The binder covered two parts of its target, a small secreted protein from Dikarya fungi: a largely hydrophobic N-terminal tail and helix, and a patch of strands and loops farther along the chain. All structures and outcomes were computed, with prediction rather than experiment deciding each comparison.

Target sequence: MRFSVTSAIAIIAGLTASGSAFVIDTFSGTNCDVVVQTGVNIWDNTCATWPEGFRSFKITVWGGSHQYAYFFAPDNCGSLPGAIGQGYVDSTTNNFRLGDCYHFNGASANAIASYAG

Starting design, a 92-residue minibinder: NEDDKLHKVRFNLKLPDGSPIELTFEMSQKLINMLRAPKNSQEFFEGLEEVLQLIAEEMEKKGVSEKKIDKLLKDPEFMAKVFKEIMEKAHQ

The two are predicted to dock like this:
């Protein structure tokens, strides 16, 4: 480690304190039963992919004001018609309640995107 | 082991003087997972420390002086752009 990155980390920590991300747990069954990944931060204006997919999820931390999530069957976020689920992940509008299990009626999602308004 | 698999990553950034720089380096699947799916905040910032070292080392290989790199790592505007690239690549 030849470079001091302490200042850079502090700058980024400040950005994350003011930035928008929600936290999700993903599961391979439809009842939030078999973990695929837990504690995943989904930052606004990003696309996250799950190559093996998931059929259910829980929101464990709400995102920023009016943060909106899209769930995609394909493993990319290239087309909104590919979305199989969507809704607000913030505490005010909250189409998804914290800790509740949601599913796609048996379908598998392979990507998540979040967009700012 | 899937955690040891290496992924080539390409960052396209602009230095504060407007000149472009392309950074190419490898990230292990483990490092990618620490950034996109950390177990806790400590793991996330450990991943950030590691990838920021890779970025700084690649800037040095591309001819950016150590003194300038140290200044860039303290520049909020530049670091915001670096953070955006890190998260975009970790979520691909």
């Amino acid at each position: 480690m030849r470079f001091s990155v302490t200042s850079a980390i502090a700058i980024i920590a400040g950005l994350t304190a003011s930035g928008s991300a929600f936290v999700i747990d993903t599961f391979s069954g439809t009842n939030c039963d078999v973990v695929v990944q837990t504690g995943v931060n989904i930052w606004d204006n990003t696309c996250a992919t799950w190559p093996e997919g998931f059929r259910s999820f829980k929101i464990t931390v709400w995102g920023g004001s009016h943060q909106y999530a899209y769930f995609f069957a394909p493993d990319n976020c290239g087309s909104l018609p590919g979305a199989i689920g969507q809704g607000y992940v913030d505490s005010t509008t909250n189409n998804f309640r914290l800790g509740d299990c949601y599913h796609f009626n048996g379908a598998s999602a392979n990507a998540i995107a979040s967009y700012a308004g | 082991n899937e955690d040891d698999k290496l992924h080539k990553v390409r960052f396209n950034l602009k230095l504060p003087d407007g000149s472009p720089i392309e950074l190419t380096f490898e990230m292990s699947q483990k490092l990618i997972n620490m950034l996109r799916a950390p177990k806790n905040s400590q793991e996330f910032f450990e991943g950030l420390e590691e990838v920021l070292q890779l970025i700084a080392e690649e800037m040095e290989k591309k001819g950016v002086s150590e003194k300038k790199i140290d200044k860039l790592l303290k520049d909020p505007e530049f670091m915001a752009k670096v953070f955006k690239e890190i998260m975009e690549k970790a979520h691909q």

Each step mutated the best design so far and was compared with it. Mutated residues always belonged to the binder.

Step 1 combined A37→S/E49→D. Loop residue A37 had rested on target V40, and E49, in helix 2, on target V5 and I9. Predicted affinity held level, and the starting design was retained. S37 hydrogen-bonded to target Q37, while the shorter D49 kept I9 but not V5, so a gain and a loss may have cancelled.

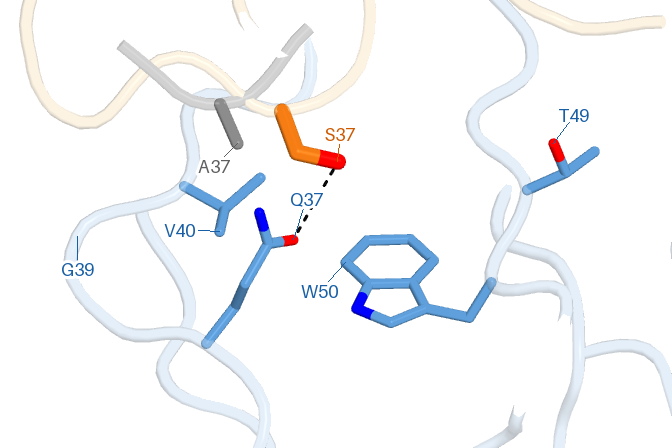
A37→S near target Q37, G39 and V40, with the old side chain gray, the new one orange and target residues blue. Throughout, dashed lines are the polar contacts of just the one model drawn; the description keeps to bonds found in a majority of the models.

Step 2 made A37→S alone, again replacing the alanine against target V40. Predicted affinity rose, and this became the best design so far. Serine stayed on V40 and hydrogen-bonded to target Q37, as did binder R36. A small hydroxyl apparently suited this spot, reaching the glutamine's amide without crowding the valine. By comparison, E49→D had probably erased that benefit in step 1.

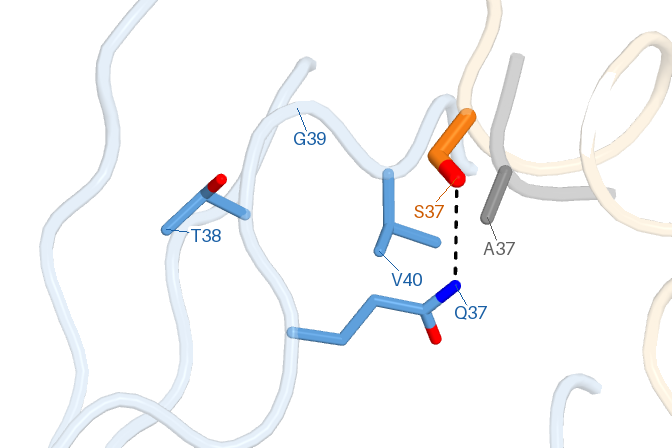
A37→S with target Q37, T38, G39 and V40.

In step 3, P38→K/D70→N replaced a loop proline that grazed target G39 and N41 and a helix 3 aspartate that grazed target F3. The variant came out behind in the prediction and was dropped. K38 formed a backbone hydrogen bond with G39, and nearby residues found new partners, but binder R36 lost target Q37 and S37 lost target V40. Removing proline's rigidity may have rearranged the loop, although neither mutation was isolated.

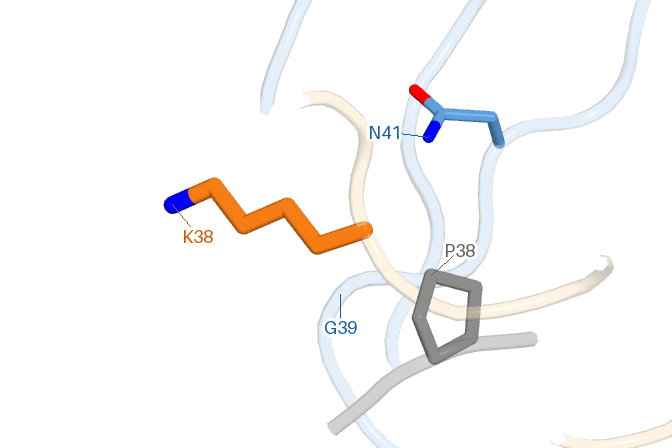
P38→K beside target G39 and N41, with the old binder superposed on the new pose.

Step 4 introduced F45→R/L73→G. F45, in helix 2, had lain against target I9 and A13; L73, in helix 3, had packed against target A8 and shared a backbone hydrogen bond with it. Predicted affinity fell sharply, and the pair was discarded. The binder could not be placed with confidence. A charge facing a hydrophobic helix and the removal of leucine's side chain were both plausible causes.

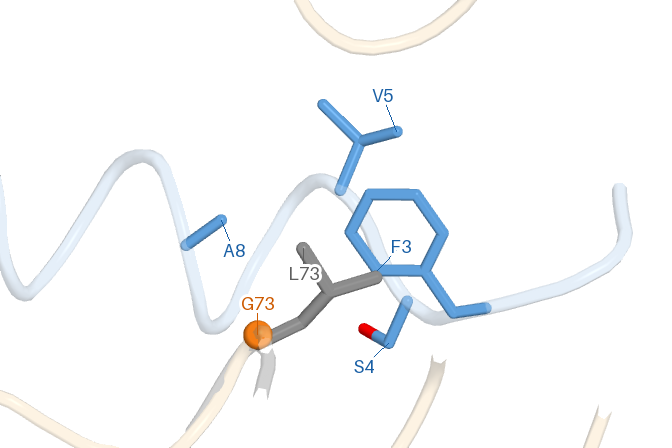
L73→G with target F3, S4, V5 and A8.

Step 5 tested E60→M/K74→Y. E60, in helix 2, had formed a salt bridge with target R2 and touched F3, while K74, in helix 3, had leaned on target S7. The pair came out behind in the prediction and was not kept. M60 lay against target M1 and F3, and Y74 hydrogen-bonded to S7, but the salt bridge disappeared, as did the contact of binder F83 with target L15. Which change mattered was unresolved.

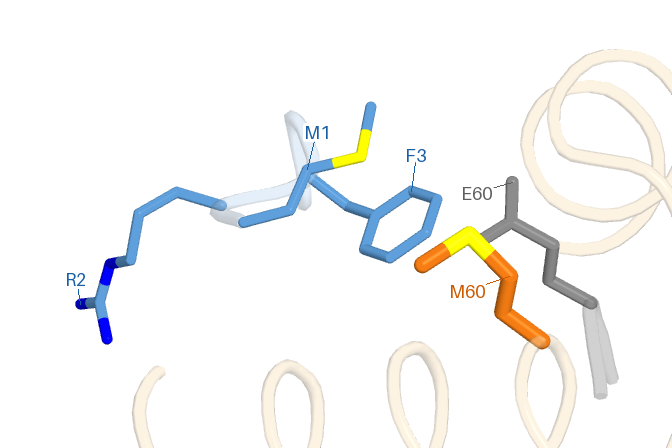
E60→M with target M1, R2 and F3.

Step 6, Q53→E, altered a helix 2 glutamine that touched target M1 and F3 and hydrogen-bonded to the F3 backbone. Predicted affinity was essentially unchanged, so Q53 stayed. Glutamate, which lacks the amide's hydrogen-bond donor, gave up those contacts and settled on target V5. The backbone bond therefore seemed dispensable on its own.

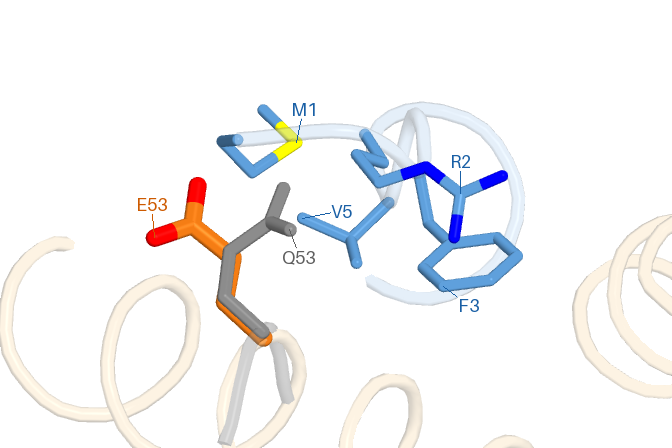
Q53→E with target M1, R2, F3 and V5.

Step 7 paired S37→E/F44→L. S37 had engaged target Q37 and V40, whereas F44, in helix 2, had only brushed target T16. Predicted affinity fell, and both mutations were set aside. E37 found no stable partner, L44 merely skimmed target W43, and binder R36 lost its hydrogen bonds to target Q37 and N41. A longer, charged side chain probably fitted poorly where serine had sat, though L44 may have contributed.

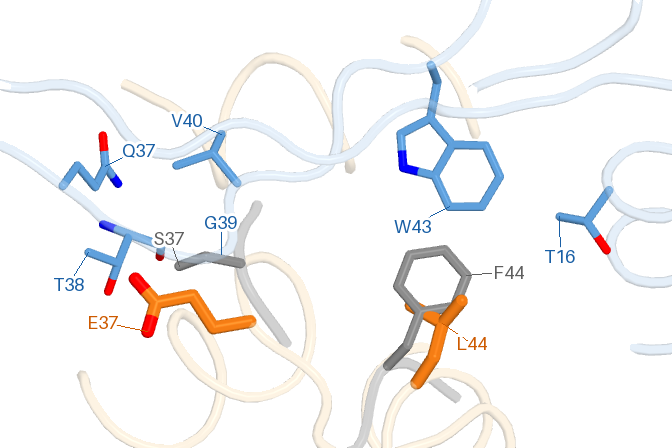
S37→E/F44→L with target T16, Q37, V40 and W43.

In step 8, Q53→R/H91→Y changed the glutamine on target M1 and F3 and a helix 4 histidine that touched target A48 and hydrogen-bonded with N41 and T49. The prediction was about even, and neither mutation was adopted. R53 retained only M1. Y91 preserved the histidine's interactions and spread onto target T46 and C47, but the wider contact brought no net benefit in this pairing.

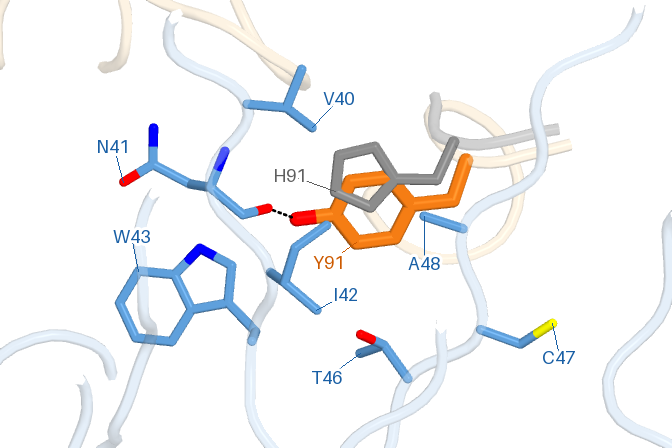
H91→Y with target N41, T46, C47 and A48.

Step 9, E57→R, reversed the charge of a helix 2 residue lying against target F3. Predicted affinity stayed about the same, and E57 was retained. Arginine hardly reached F3, suggesting that neither this contact nor the charge mattered much.

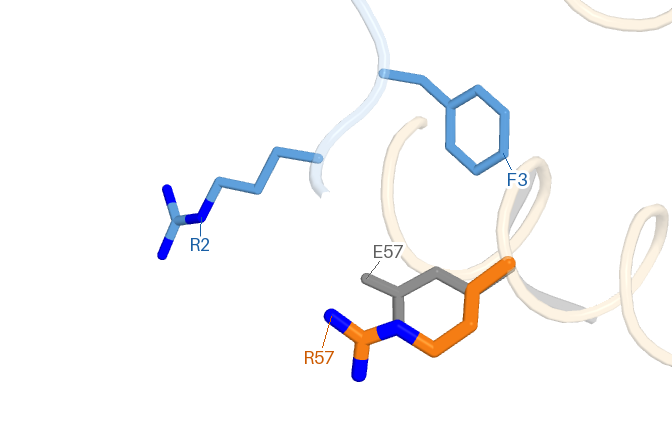
E57→R with target R2 and F3.

Step 10 made E49→Q/E60→L. In the best design so far, E49 touched target M1 and I9, and E60 paired with target R2 and touched F3. The variant drew level in the prediction and was not carried forward. Q49 kept M1, L60 kept F3, and binder L52 gained target I9. The salt bridge thus appeared expendable, making its loss an unlikely sole explanation for step 5.

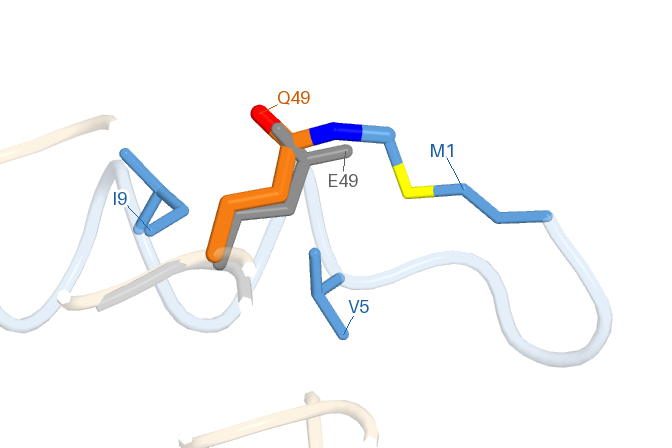
E49→Q with target M1, V5 and I9.

Step 11 applied E66→R/L73→P to helix 3, where E66 had touched target F3 and L73 had held target A8 through both side chain and backbone. The variant came out far behind in the prediction and was dropped. No reliable binding mode emerged. Proline removes leucine's bulk and can distort a helix, while R66 might have repelled target R2; their effects could not be separated.

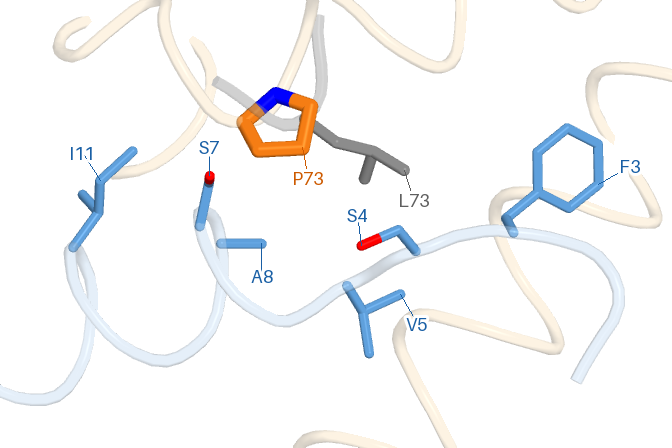
L73→P near target F3, V5, A8 and I11, with the variant superposed on the earlier design's pose.

Step 12, L52→F, enlarged a helix 2 residue that sat against target V5. Predicted affinity fell, and leucine was kept. The modelled complex was too uncertain to assign contacts. The rigid ring may have been too bulky for the space beside the target helix, despite being hydrophobic.

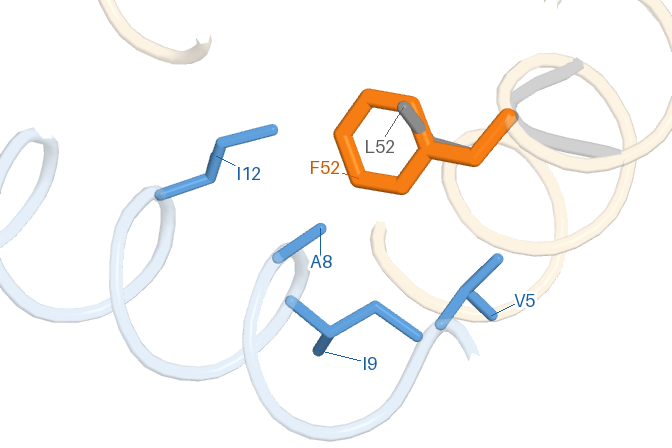
L52→F near target V5, A8, I9 and I12, with the variant overlaid on the earlier design's pose.

Step 13 combined E49→N/Q53→E, at residues that had touched target M1 and I9, and M1 and F3, respectively. This pair came out behind in the prediction and was discarded. Its position on the target was uncertain. Because Q53→E alone had been neutral, N49 or the combination was probably responsible. Like aspartate in step 1, asparagine may have been too short to cover the hydrophobic surface.

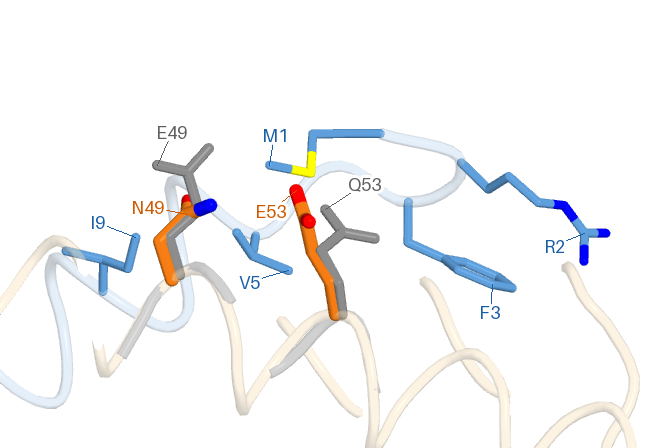
E49→N/Q53→E near target M1, F3, V5 and I9, with the variant placed on the earlier design's pose.

In step 14, L48→M/D75→N replaced a helix 2 leucine on target I12 and a loop aspartate at the edge of target I11. Predicted affinity rose, and both mutations entered the best design so far. M48 spanned target I9 and I12, while N75 remained peripheral. Binder F44, E49 and L52 gained contacts with target T16, V5 and I9, respectively, although P76 left I11. Flexible methionine may have seated helix 2 more closely, but removing the aspartate's charge could also have helped.

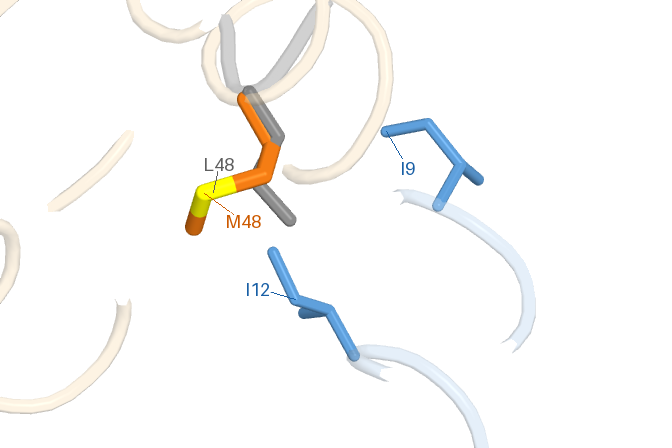
L48→M with target I9 and I12.

Step 15, F45→E, put an acid in place of the ring against target I9 and A13. Predicted affinity showed no clear change, and F45 remained. Glutamate kept I9, presumably through its aliphatic portion, and lost A13. The ring thus seemed inessential, pointing toward L73→G as the likelier cause in step 4.

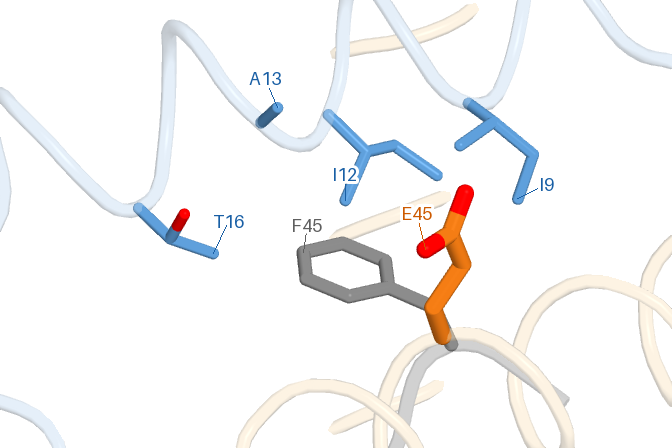
F45→E with target I9, I12, A13 and T16.

Step 16 introduced D70→E/H91→S. D70 had scarcely touched target F3; H91 had rested on target A48 and hydrogen-bonded with N41 and T49. The variant came out far ahead in the prediction and became the best design so far. E70 made no lasting target contact. S91 kept A48 and the backbone-to-backbone bond with T49 but lost the bond to N41. The contacts did not explain the gain. A smaller residue might have eased the fit against the strand, or glutamate might have stabilized helix 3, but neither was tested alone.

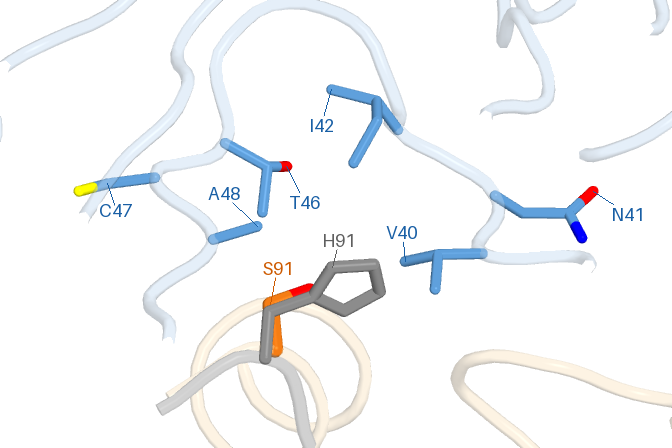
H91→S with target N41, T46, C47 and A48.

Step 17, L73→A, trimmed the leucine that packed and hydrogen-bonded against target A8. Predicted affinity fell steeply, and L73 was retained. No dependable complex was obtained. Alanine favors helices and offers the same backbone groups, so the leucine side chain itself probably mattered, whether for covering A8 or for supporting the binder's fold. That loss was shared by the glycine and proline variants.

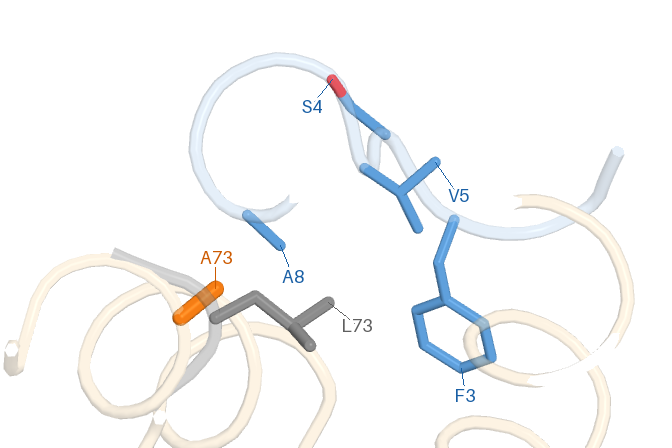
L73→A near target F3, S4, V5 and A8, with the variant overlaid on the earlier design's pose.

Step 18 made F44→M/E49→A in helix 2, where F44 now touched target T16 and E49 touched target M1 and V5. The pair came out far behind in the prediction and was dropped. The model gave no trustworthy placement. Every variant that shortened residue 49 or replaced F44 had lost ground, but always with a second mutation present, so either change could have been responsible here.

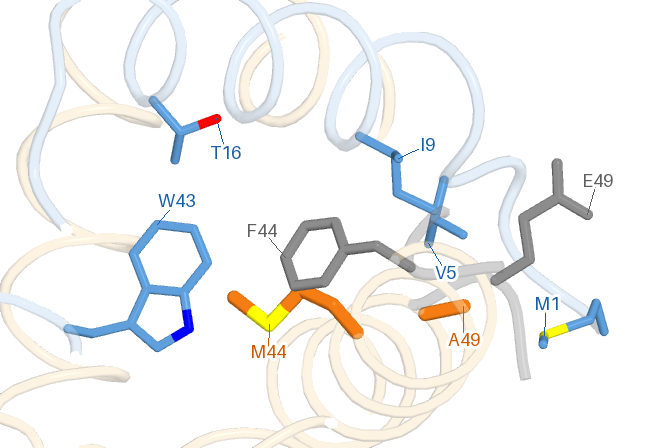
F44→M/E49→A with target M1, V5, I9, T16 and W43.

The best design overall was that of step 16, carrying A37→S/L48→M/D70→E/D75→N/H91→S. It came out far ahead of the starting design in the prediction, with a confidently modelled interface.

Final design: NEDDKLHKVRFNLKLPDGSPIELTFEMSQKLINMLRSPKNSQEFFEGMEEVLQLIAEEMEKKGVSEKKIEKLLKNPEFMAKVFKEIMEKASQ

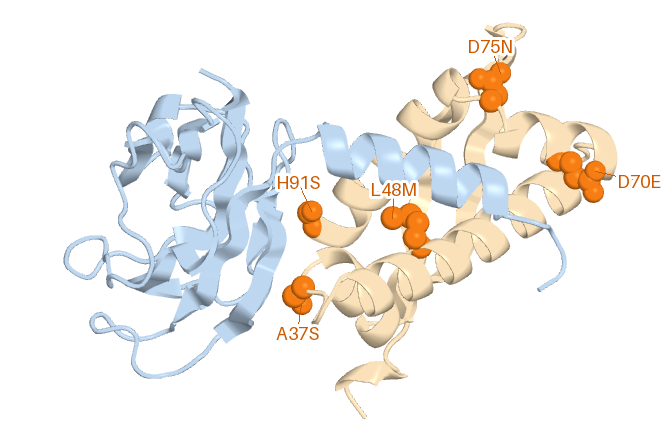
The whole final complex, with the target pale blue, the binder pale orange and side chains that differ from the start as orange spheres.

Overall, the predictions favored well-fitted hydrophobic side chains along the target's N-terminal helix. Binder L73 on target A8 was the clearest requirement, and leucine was preferred to phenylalanine at binder position 52, facing target V5, I9 and I12. Binder M48, introduced with N75, covered target I9 and I12, while M79 and F83, never varied, extended the cover to target I11, L15 and T16. Target F3 was surrounded by binder helices 2 and 3, including A56 and I69. At binder position 49, the length of glutamate or glutamine appeared to matter more than charge.

On the strand patch, the predictions favored a small hydrogen-bonding residue at binder position 37, working with R36 against target Q37 and V40. Binder S91, favored together with E70, lay on target A48 and paired with the T49 backbone. Binder positions 45, 53, 57 and 60 tolerated some substitution. The changes to avoid were shrinking L73 and enlarging L52 and, on the less certain evidence of paired mutations, shortening E49, replacing F44 or P38, or putting a long acidic side chain at position 37.